# Nanobody swaps against a cyanobacterial ABC transporter

The target is an ABC transporter from Cyanobacteriota, possibly a single domain of it: MVKDSQVTITRIRMRIPKTLQREPVISTLVSEYGLRVTITAALLGVNGKEDGWFDLHLQGNQNQLDRGIHYLTSLNIEVWLEGESEGIV

The starting nanobody, numbered sequentially along its chain like the target: DVQLQASGGGSVQAGGSLRLSCVASQNIFSFYFMGWYRQVPGSQRERVALITRVGTIYAGSVEGRFTISRDNAKNSIYLQMNNLKPEDSAVYYCRALRRGNYWGQGTQVTVSS

The predicted pose of the binder on its target:
Amino acid sequence: MVKDSQVTITRIRMRIPKTLQREPVISTLVSEYGLRVTITAALLGVNGKEDGWFDLHLQGNQNQLDRGIHYLTSLNIEVWLEGESEGIV
Amino acid sequence: DVQLQASGGGSVQAGGSLRLSCVASQNIFSFYFMGWYRQVPGSQRERVALITRVGTIYAGSVEGRFTISRDNAKNSIYLQMNNLKPEDSAVYYCRALRRGNYWGQGTQVTVSS
């Protein structure tokens, strides 16, 4: 069981549907949910005709991560976790 | 490893109800979400309902008819399916997200017109 009262780094892969191309998804994770976000890989389609694929590191406390993941799934963004680790500054 | 067991599928007439259950082998409070997906042959699995630690999320096609719930003491989630339609016929899969994605075995739901 992973239990975190501290900052953690959660690695995710997400698929943003092309219908959300104008949604400020990543900036909202930072501005509204307080997450530190690092883009570790991205694959974007030409002329907005394909879904966007992103590998991200999300850094925050458990409440921030829970709210952020809920936000992503509420927009019908598919999320896959690759792993979690304690945050290191 | 997390093991998920889904049950509660069956055959009903249109307008009927079914309740699906999914039991996890671990404490479900540790999951970011659990939920239900469904698949008809030849199609991709589609999201039906998710429950996170902060709320619930439904596909538009089932909102108002289906209700997802969680019982942490029994390490289970449930999907109450009301007013079933023939287009709800599918294999329903339980999914959980923690350190990885975990899927249960499917349970067949068949709705006759």
């Amino acid at each position: 069981m992973v239990k975190d009262s501290q900052v953690t780094i959660t690695r995710i892969r997400m698929r943003i549907p092309k219908t959300l191309q104008r949604e400020p998804v990543i900036s909202t994770l930072v501005s509204e949910y307080g997450l530190r976000v690092t883009i570790t890989a991205a694959l974007l389609g030409v002329n907005g005709k394909e879904d966007g694929w992103f590998d991200l590191h999300l850094q925050g406390n458990q409440n921030q991560l829970d709210r952020g993941i809920h936000y992503l799934t509420s927009l019908n963004i598919e999320v896959w976790l690759e792993g979690e680790s304690e945050g290191i500054v | 490893d997390v093991q998920l067991q889904a049950s509660g599928g069956g055959s009903v007439q249109a307008g009927g109800s079914l309740r699906l259950s999914c039991v996890a082998s671990q404490n479900i409070f540790s999951f970011y979400f659990m939920g239900w997906y469904r698949q008809v042959p030849g199609s991709q699995r589609e999201r039906v309902a998710l429950i996170t630690r902060v709320g619930t999320i439904y596909a538009g096609s089932v909102e108002g008819r289906f209700t997802i719930s969680r019982d942490n003491a029994k390490n289970s989630i449930y999907l109450q399916m009301n007013n079933l339609k023939p287009e709800d016929s599918a294999v329903y899969y339980c999914r959980a997200l923690r350190r990885g994605n975990y899927w249960g075995q499917g349970t067949q739901v068949t709705v006759s017109s």

Every structure and effect described here comes from computer prediction, and none has been measured.

## The binding loops across helix and strand

The first step, I57V/N101D, gives a better predicted binder and becomes the working design. In CDR2, I57 lies against the target's helix at H70, T73 and S74, and the shorter valine keeps only the last two. In CDR3, position 101 goes from resting on the target's W80 to grazing it. Both swaps give up contact, but the binder's framework gains some, with Y37 meeting target E78 and R47 meeting target T73. The benefit may come from this resettling, though neither swap can be credited alone.

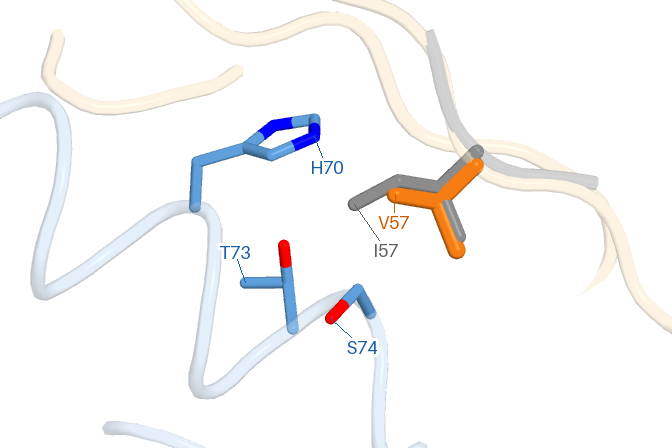
I57V beside target H70, T73 and S74, with the old side chain gray, the new one orange and the target's residues blue. The close-ups each come from a single predicted structure, whose polar contacts are dashed; a bond that most other predictions lack is treated as absent in the text.

F29S/R98G is a predicted gain and is carried forward. Position 29 in CDR1 has no lasting target contact before or after, and position 98 in CDR3 only brushes target L81 either way. The differences appear nearby: the binder's F33 reaches target I69 and its R99 forms a salt bridge with target E84, while its Y32 leaves target L81. Removing two bulky side chains may let the loops sit differently.

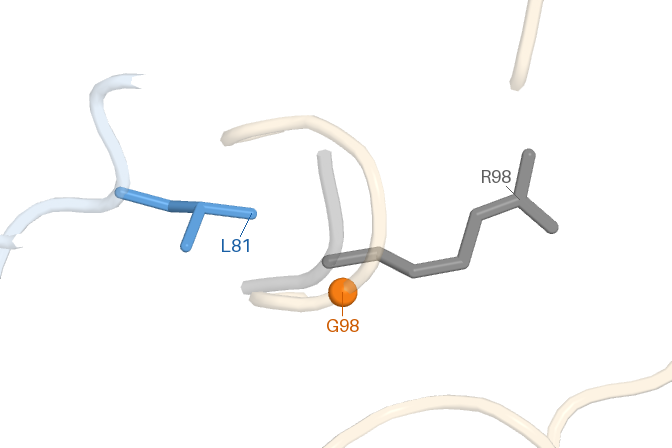
R98G near target L81.

With R53H/V57Y/R95I, the prediction is a large loss, and the swaps are dropped. The binder's R53 pairs with D66 on the target's helix, while its R95 pairs with E78 and hydrogen bonds to the V79 backbone on the target's strand. Histidine is shorter and mostly neutral, isoleucine can make neither bond, and tyrosine adds bulk where valine meets target T73 and S74. The variant cannot be placed reliably, so the loss of both salt bridges is only a likely explanation.

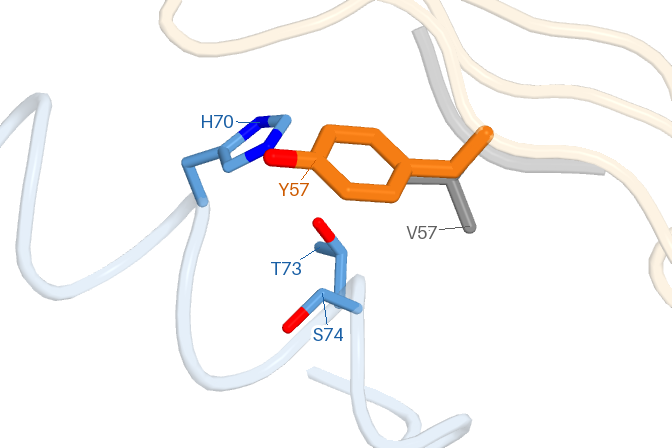
V57Y laid onto the earlier design's pose, with target H70, T73 and S74.

G100F/D101F is predicted to destabilize the complex severely and is set aside. The original CDR3 residues make only glancing contact with target L81 and W80. Aromatic rings might seem suited to those hydrophobic neighbors, but no dependable binding arrangement emerges. The loop may need glycine's flexibility or lack room for two rings.

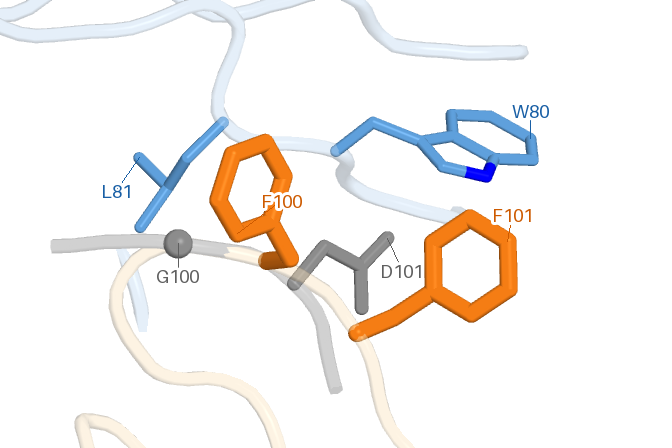
G100F and D101F near target W80 and L81.

## CDR1 and CDR2 along the helix

L50V/R53A/V54M makes a far poorer predicted binder, so the working design stands. All three CDR2 positions face the target's helix: L50 touches T73, R53 pairs with D66, and V54 lies against R67 and H70. Valine shortens the first, alanine removes the charge of the second, and methionine lengthens the third. With the variant's position uncertain, the damage cannot be divided among them.

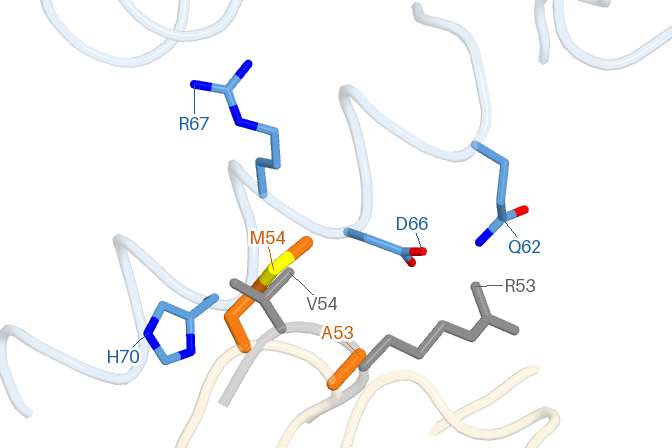
R53A and V54M with target Q62, D66, R67 and H70.

A large predicted loss follows F33D/L97M, which is discarded. The binder's F33 covers target I69 and T73, and its L97 leans on target L81. Aspartate puts a charge where a ring meets a largely nonpolar surface, which is probably costly. Methionine is the milder swap, but the model finds no trustworthy complex in which to judge it.

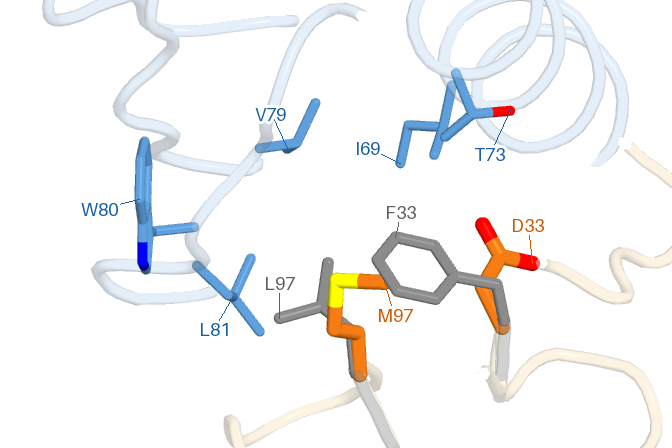
F33D and L97M laid onto the earlier design's pose, with target I69, T73, V79, W80 and L81.

Y32F/D101N is predicted to stabilize the complex and becomes the working design. Without its hydroxyl, position 32 in CDR1 loses hydrogen bonds to target T10 and E84, but the ring sits against T10 and stays on I69. N101 settles against target W80 and L81 and hydrogen bonds to the L81 backbone. The tyrosine's hydrogen bonds thus look dispensable, although the new CDR3 contacts may be paying for them.

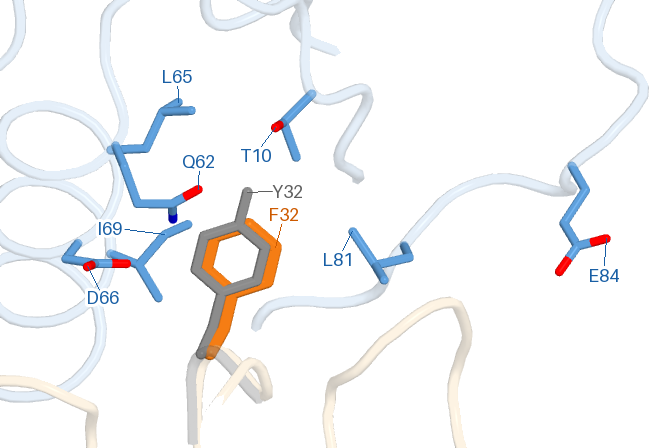
Y32F among target T10, L65, I69, L81 and E84.

G55V/T56S brings a steep predicted loss and is not kept. Both original CDR2 residues only skim target H70, yet the variant has no reliable placement, which these contacts do not explain. Glycine can adopt backbone angles that valine cannot, so the swap may distort the turn that presents the neighboring residues to the helix.

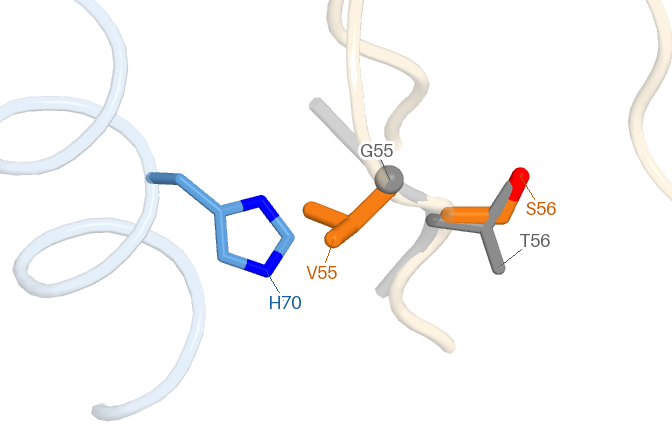
G55V and T56S laid onto the earlier design's pose, near target H70.

The F32Y/V57T variant is a poorer predicted binder and is left behind. Tyrosine keeps the ring's contacts with target T10 and I69 and regains a hydrogen bond to T10. Threonine, a polar counterpart of valine, holds target S74 but loses T73, and the binder's R47 shifts from target T73 to N76. Two added hydroxyls bring no net benefit, perhaps because these sites suit nonpolar contact.

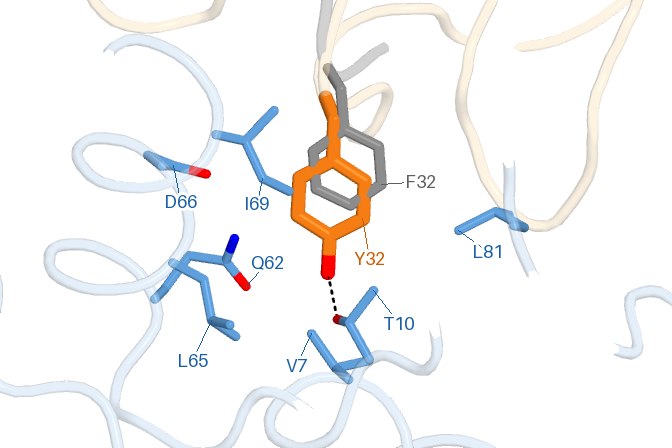
F32Y with target T10, L65, I69 and L81.

## The strand edge and its neighbors

L50I/T56I/N101S is predicted to weaken the complex greatly and is dropped. In CDR2 the contacts hardly change: position 50 still meets target T73, and position 56 remains at the fringe of target H70. The visible difference is in CDR3, where serine loses asparagine's hydrogen bond to the target's L81 backbone and keeps only a trace of contact with W80. Serine may be too short, though the two branched isoleucines could also strain CDR2.

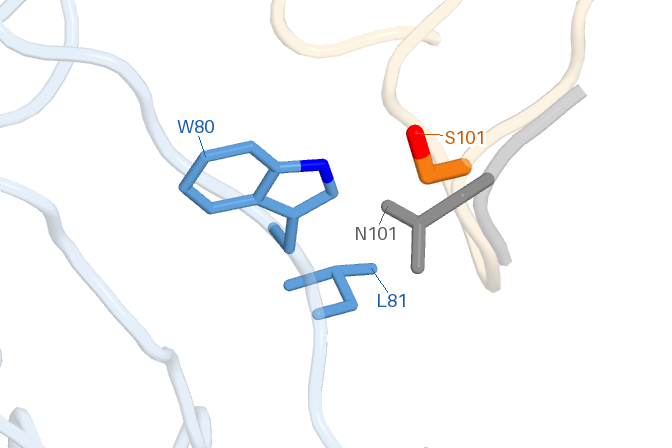
N101S beside target W80 and L81.

For F33Y/R95Y/L97F, the result is a large predicted loss, and the working design is unchanged. The binder's Y33 keeps target I69 and T73 and adds a hydrogen bond to the V79 backbone. Its F97 spreads from target W80 and L81 onto I69 and V79. However, Y95 loses arginine's salt bridge to target E78 and its bond to the V79 backbone, and the binder's Y37 and R47 also let go of E78. Extra aromatic contact apparently cannot replace the network around this glutamate.

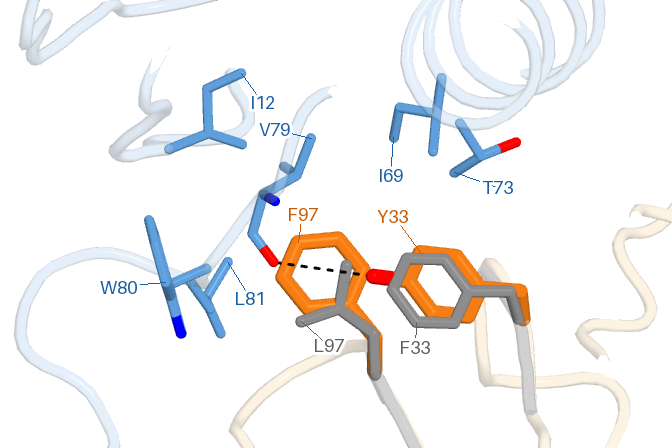
F33Y and L97F with target I69, T73, V79, W80 and L81.

R53S/T56I yields a much poorer predicted binder and is also discarded. Serine cannot reproduce the salt bridge from the binder's R53 to target D66, while T56 has little target contact to lose. The variant's position is unresolved, as with histidine or alanine at 53. That pattern points to the arginine, although T56I also appears in an earlier loss.

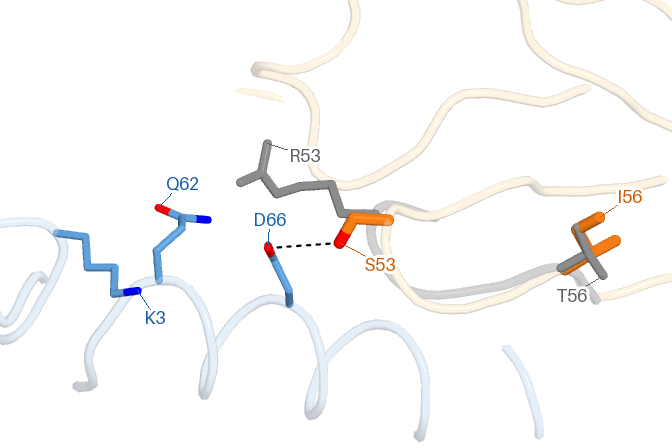
R53S and T56I with target K3, Q62 and D66.

F32L/R99N/N101D produces a predicted gain and is adopted. Leucine at 32 keeps target I69 and releases T10. Position 99, by now only loosely near target L81 and E84, retains just a light touch on L81. D101 gives up asparagine's contacts with target W80 and L81 and sits near the like charge of E84, which should be unfavorable. Meanwhile the binder's framework W103 gains target I88. That hydrophobic contact may compensate, but the contacts do not fully explain the gain.

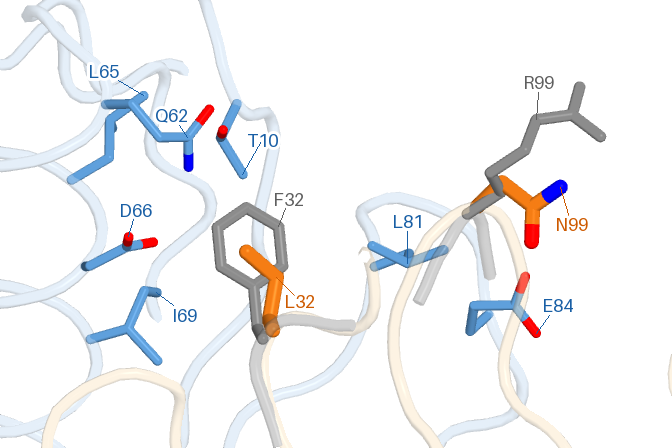
F32L and R99N with target T10, I69, L81 and E84.

G98R/D101S is predicted to destabilize the complex sharply and is not carried forward. The restored arginine at 98 merely brushes target L81, as glycine does. Serine removes the charge near target E84 but hardly reaches W80, and the binder's W103 loses target I88. Relieving the repulsion is not enough here, possibly because the pair alters the shape of CDR3.

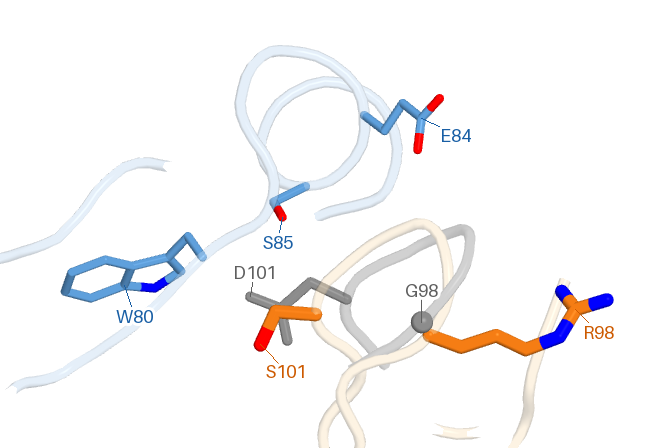
G98R and D101S with target W80, E84 and S85.

## Loop turns and the residues flanking them

G55S/N99S/G100D leads to a heavy predicted loss and is set aside. The binder's G55 is at the margin of target H70, and its N99 and G100 are at the margin of target L81. The variant finds no convincing position despite so little contact being at stake. Replacing two loop glycines may disturb the backbone, and D100 adds negative charge near an already acidic part of the target.

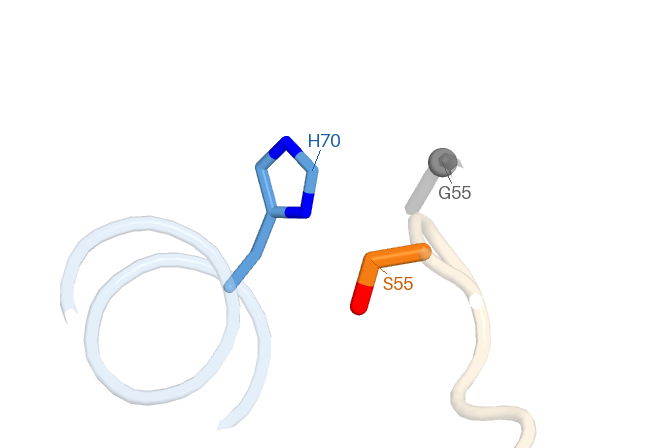
G55S near target H70.

With L50I/L97I, the nanobody is a far poorer predicted binder, and both leucines stay. Each swap only moves a branch closer to the backbone. Even so, position 50 nearly loses target T73, and position 97 keeps target W80 but loses V79 and L81. The binder's Y37 also leaves target E78, and its R47 no longer rests against target T73. Side-chain shape seems to matter here as well as hydrophobicity.

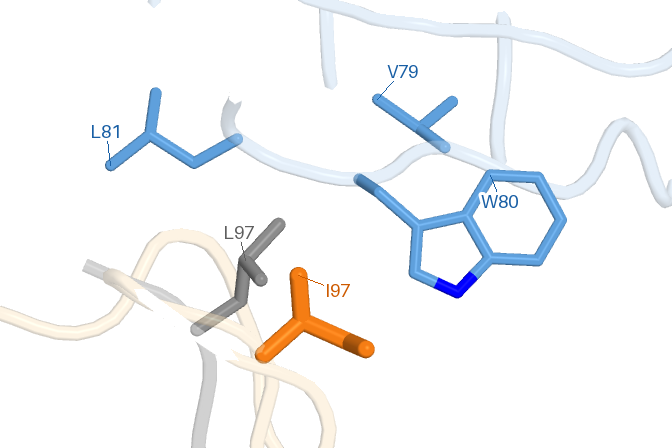
L97I against target V79, W80 and L81.

G55L/R95H is a large predicted loss and is dropped. Leucine replaces the CDR2 glycine near target H70, and histidine lacks the reach and steady charge with which R95 holds target E78 and the V79 backbone. No credible complex is modelled. Both positions have figured in earlier losses, so either swap could be responsible.

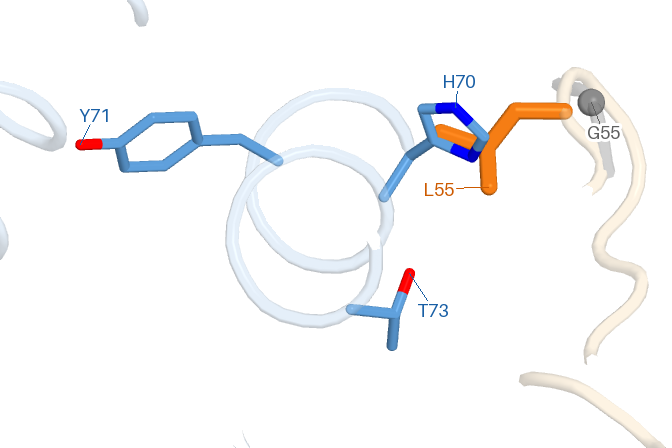
G55L laid onto the earlier design's pose, with target H70, Y71 and T73.

F33I/G98I is predicted to destabilize the complex strongly and is not adopted. Position 33 trades target T73 for I69, and position 98 still only grazes target L81. The binder gains contacts from L32 to target L81 and from T52 to target T73, plus a hydrogen bond from D101 to target W80. It loses R47's side-on contact with target T73 and W103's with target I88. Those framework contacts may be worth more than their replacements.

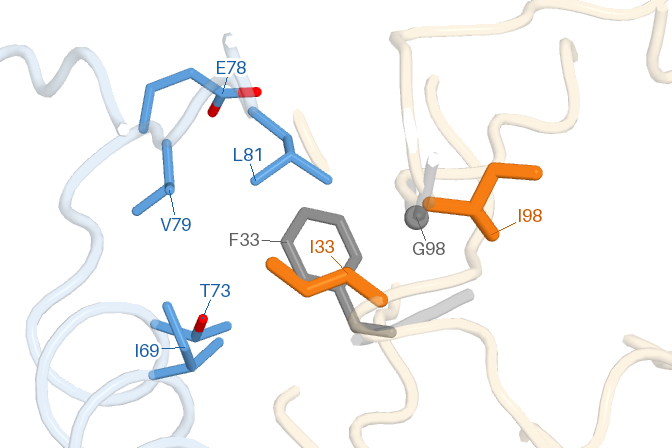
F33I and G98I with target I69, T73, E78, V79 and L81.

V57G/R95Q gives a much poorer predicted binder, leaving the working design as it is. Glycine removes the side chain that meets target T73 and S74. Glutamine can hydrogen bond but cannot form R95's salt bridge with target E78. The model cannot settle on a placement, plausibly because the grip on both helix and strand is weakened.

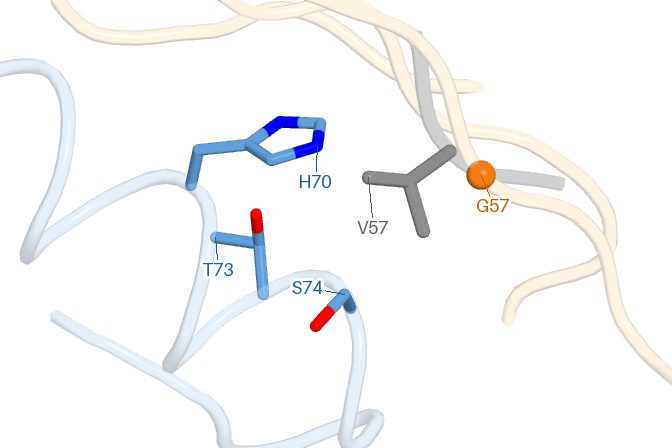
V57G beside target H70, T73 and S74.

## What the target wants

The best design overall is the working design that emerges from F32L/R99N/N101D. It carries F29S/Y32L/I57V/R98G/R99N/N101D relative to the start and is a far better predicted binder, with a confidently modelled interface.

Its sequence is: DVQLQASGGGSVQAGGSLRLSCVASQNISSFLFMGWYRQVPGSQRERVALITRVGTVYAGSVEGRFTISRDNAKNSIYLQMNNLKPEDSAVYYCRALGNGDYWGQGTQVTVSS

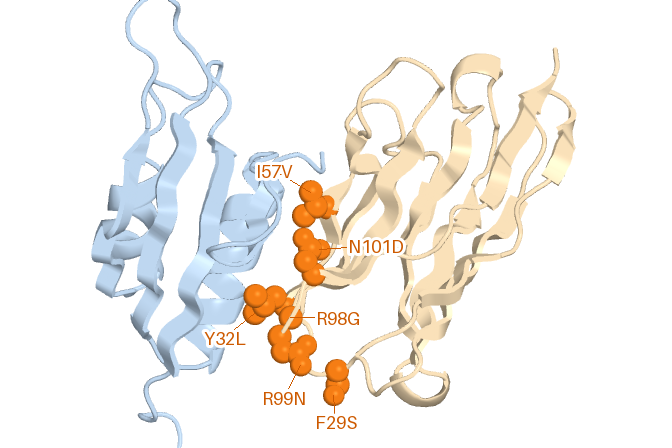
The final complex, with the target pale blue, the binder pale orange and the side chains that differ from the start as orange spheres.

The predictions favor a binder that holds two acidic sites. Its R53 pairs with target D66, and its R95, R47 and Y37 gather around target E78, with the latter two arginines also bonding to the target's backbone. Every variant lacking R53 or R95 is a large predicted loss, though each contains other swaps too.

Between these sites, the predictions favor closely fitted, mostly nonpolar side chains. On the target's helix, the binder's L32 meets I69, F33 and L50 meet T73, V57 meets T73 and S74, and V54 meets D66 and H70, while T52 hydrogen bonds to H70. The binder's L97 covers the target's strand from V79 to L81, and its W103 reaches target I88.

In the loops, the favored designs keep glycine at binder positions 55, 98 and 100, and aspartate or asparagine at 101. The predictions argue against filling those glycine positions, putting serine at 101, exchanging L50 and L97 for isoleucine, or adding aromatic contact at the expense of the network around target E78.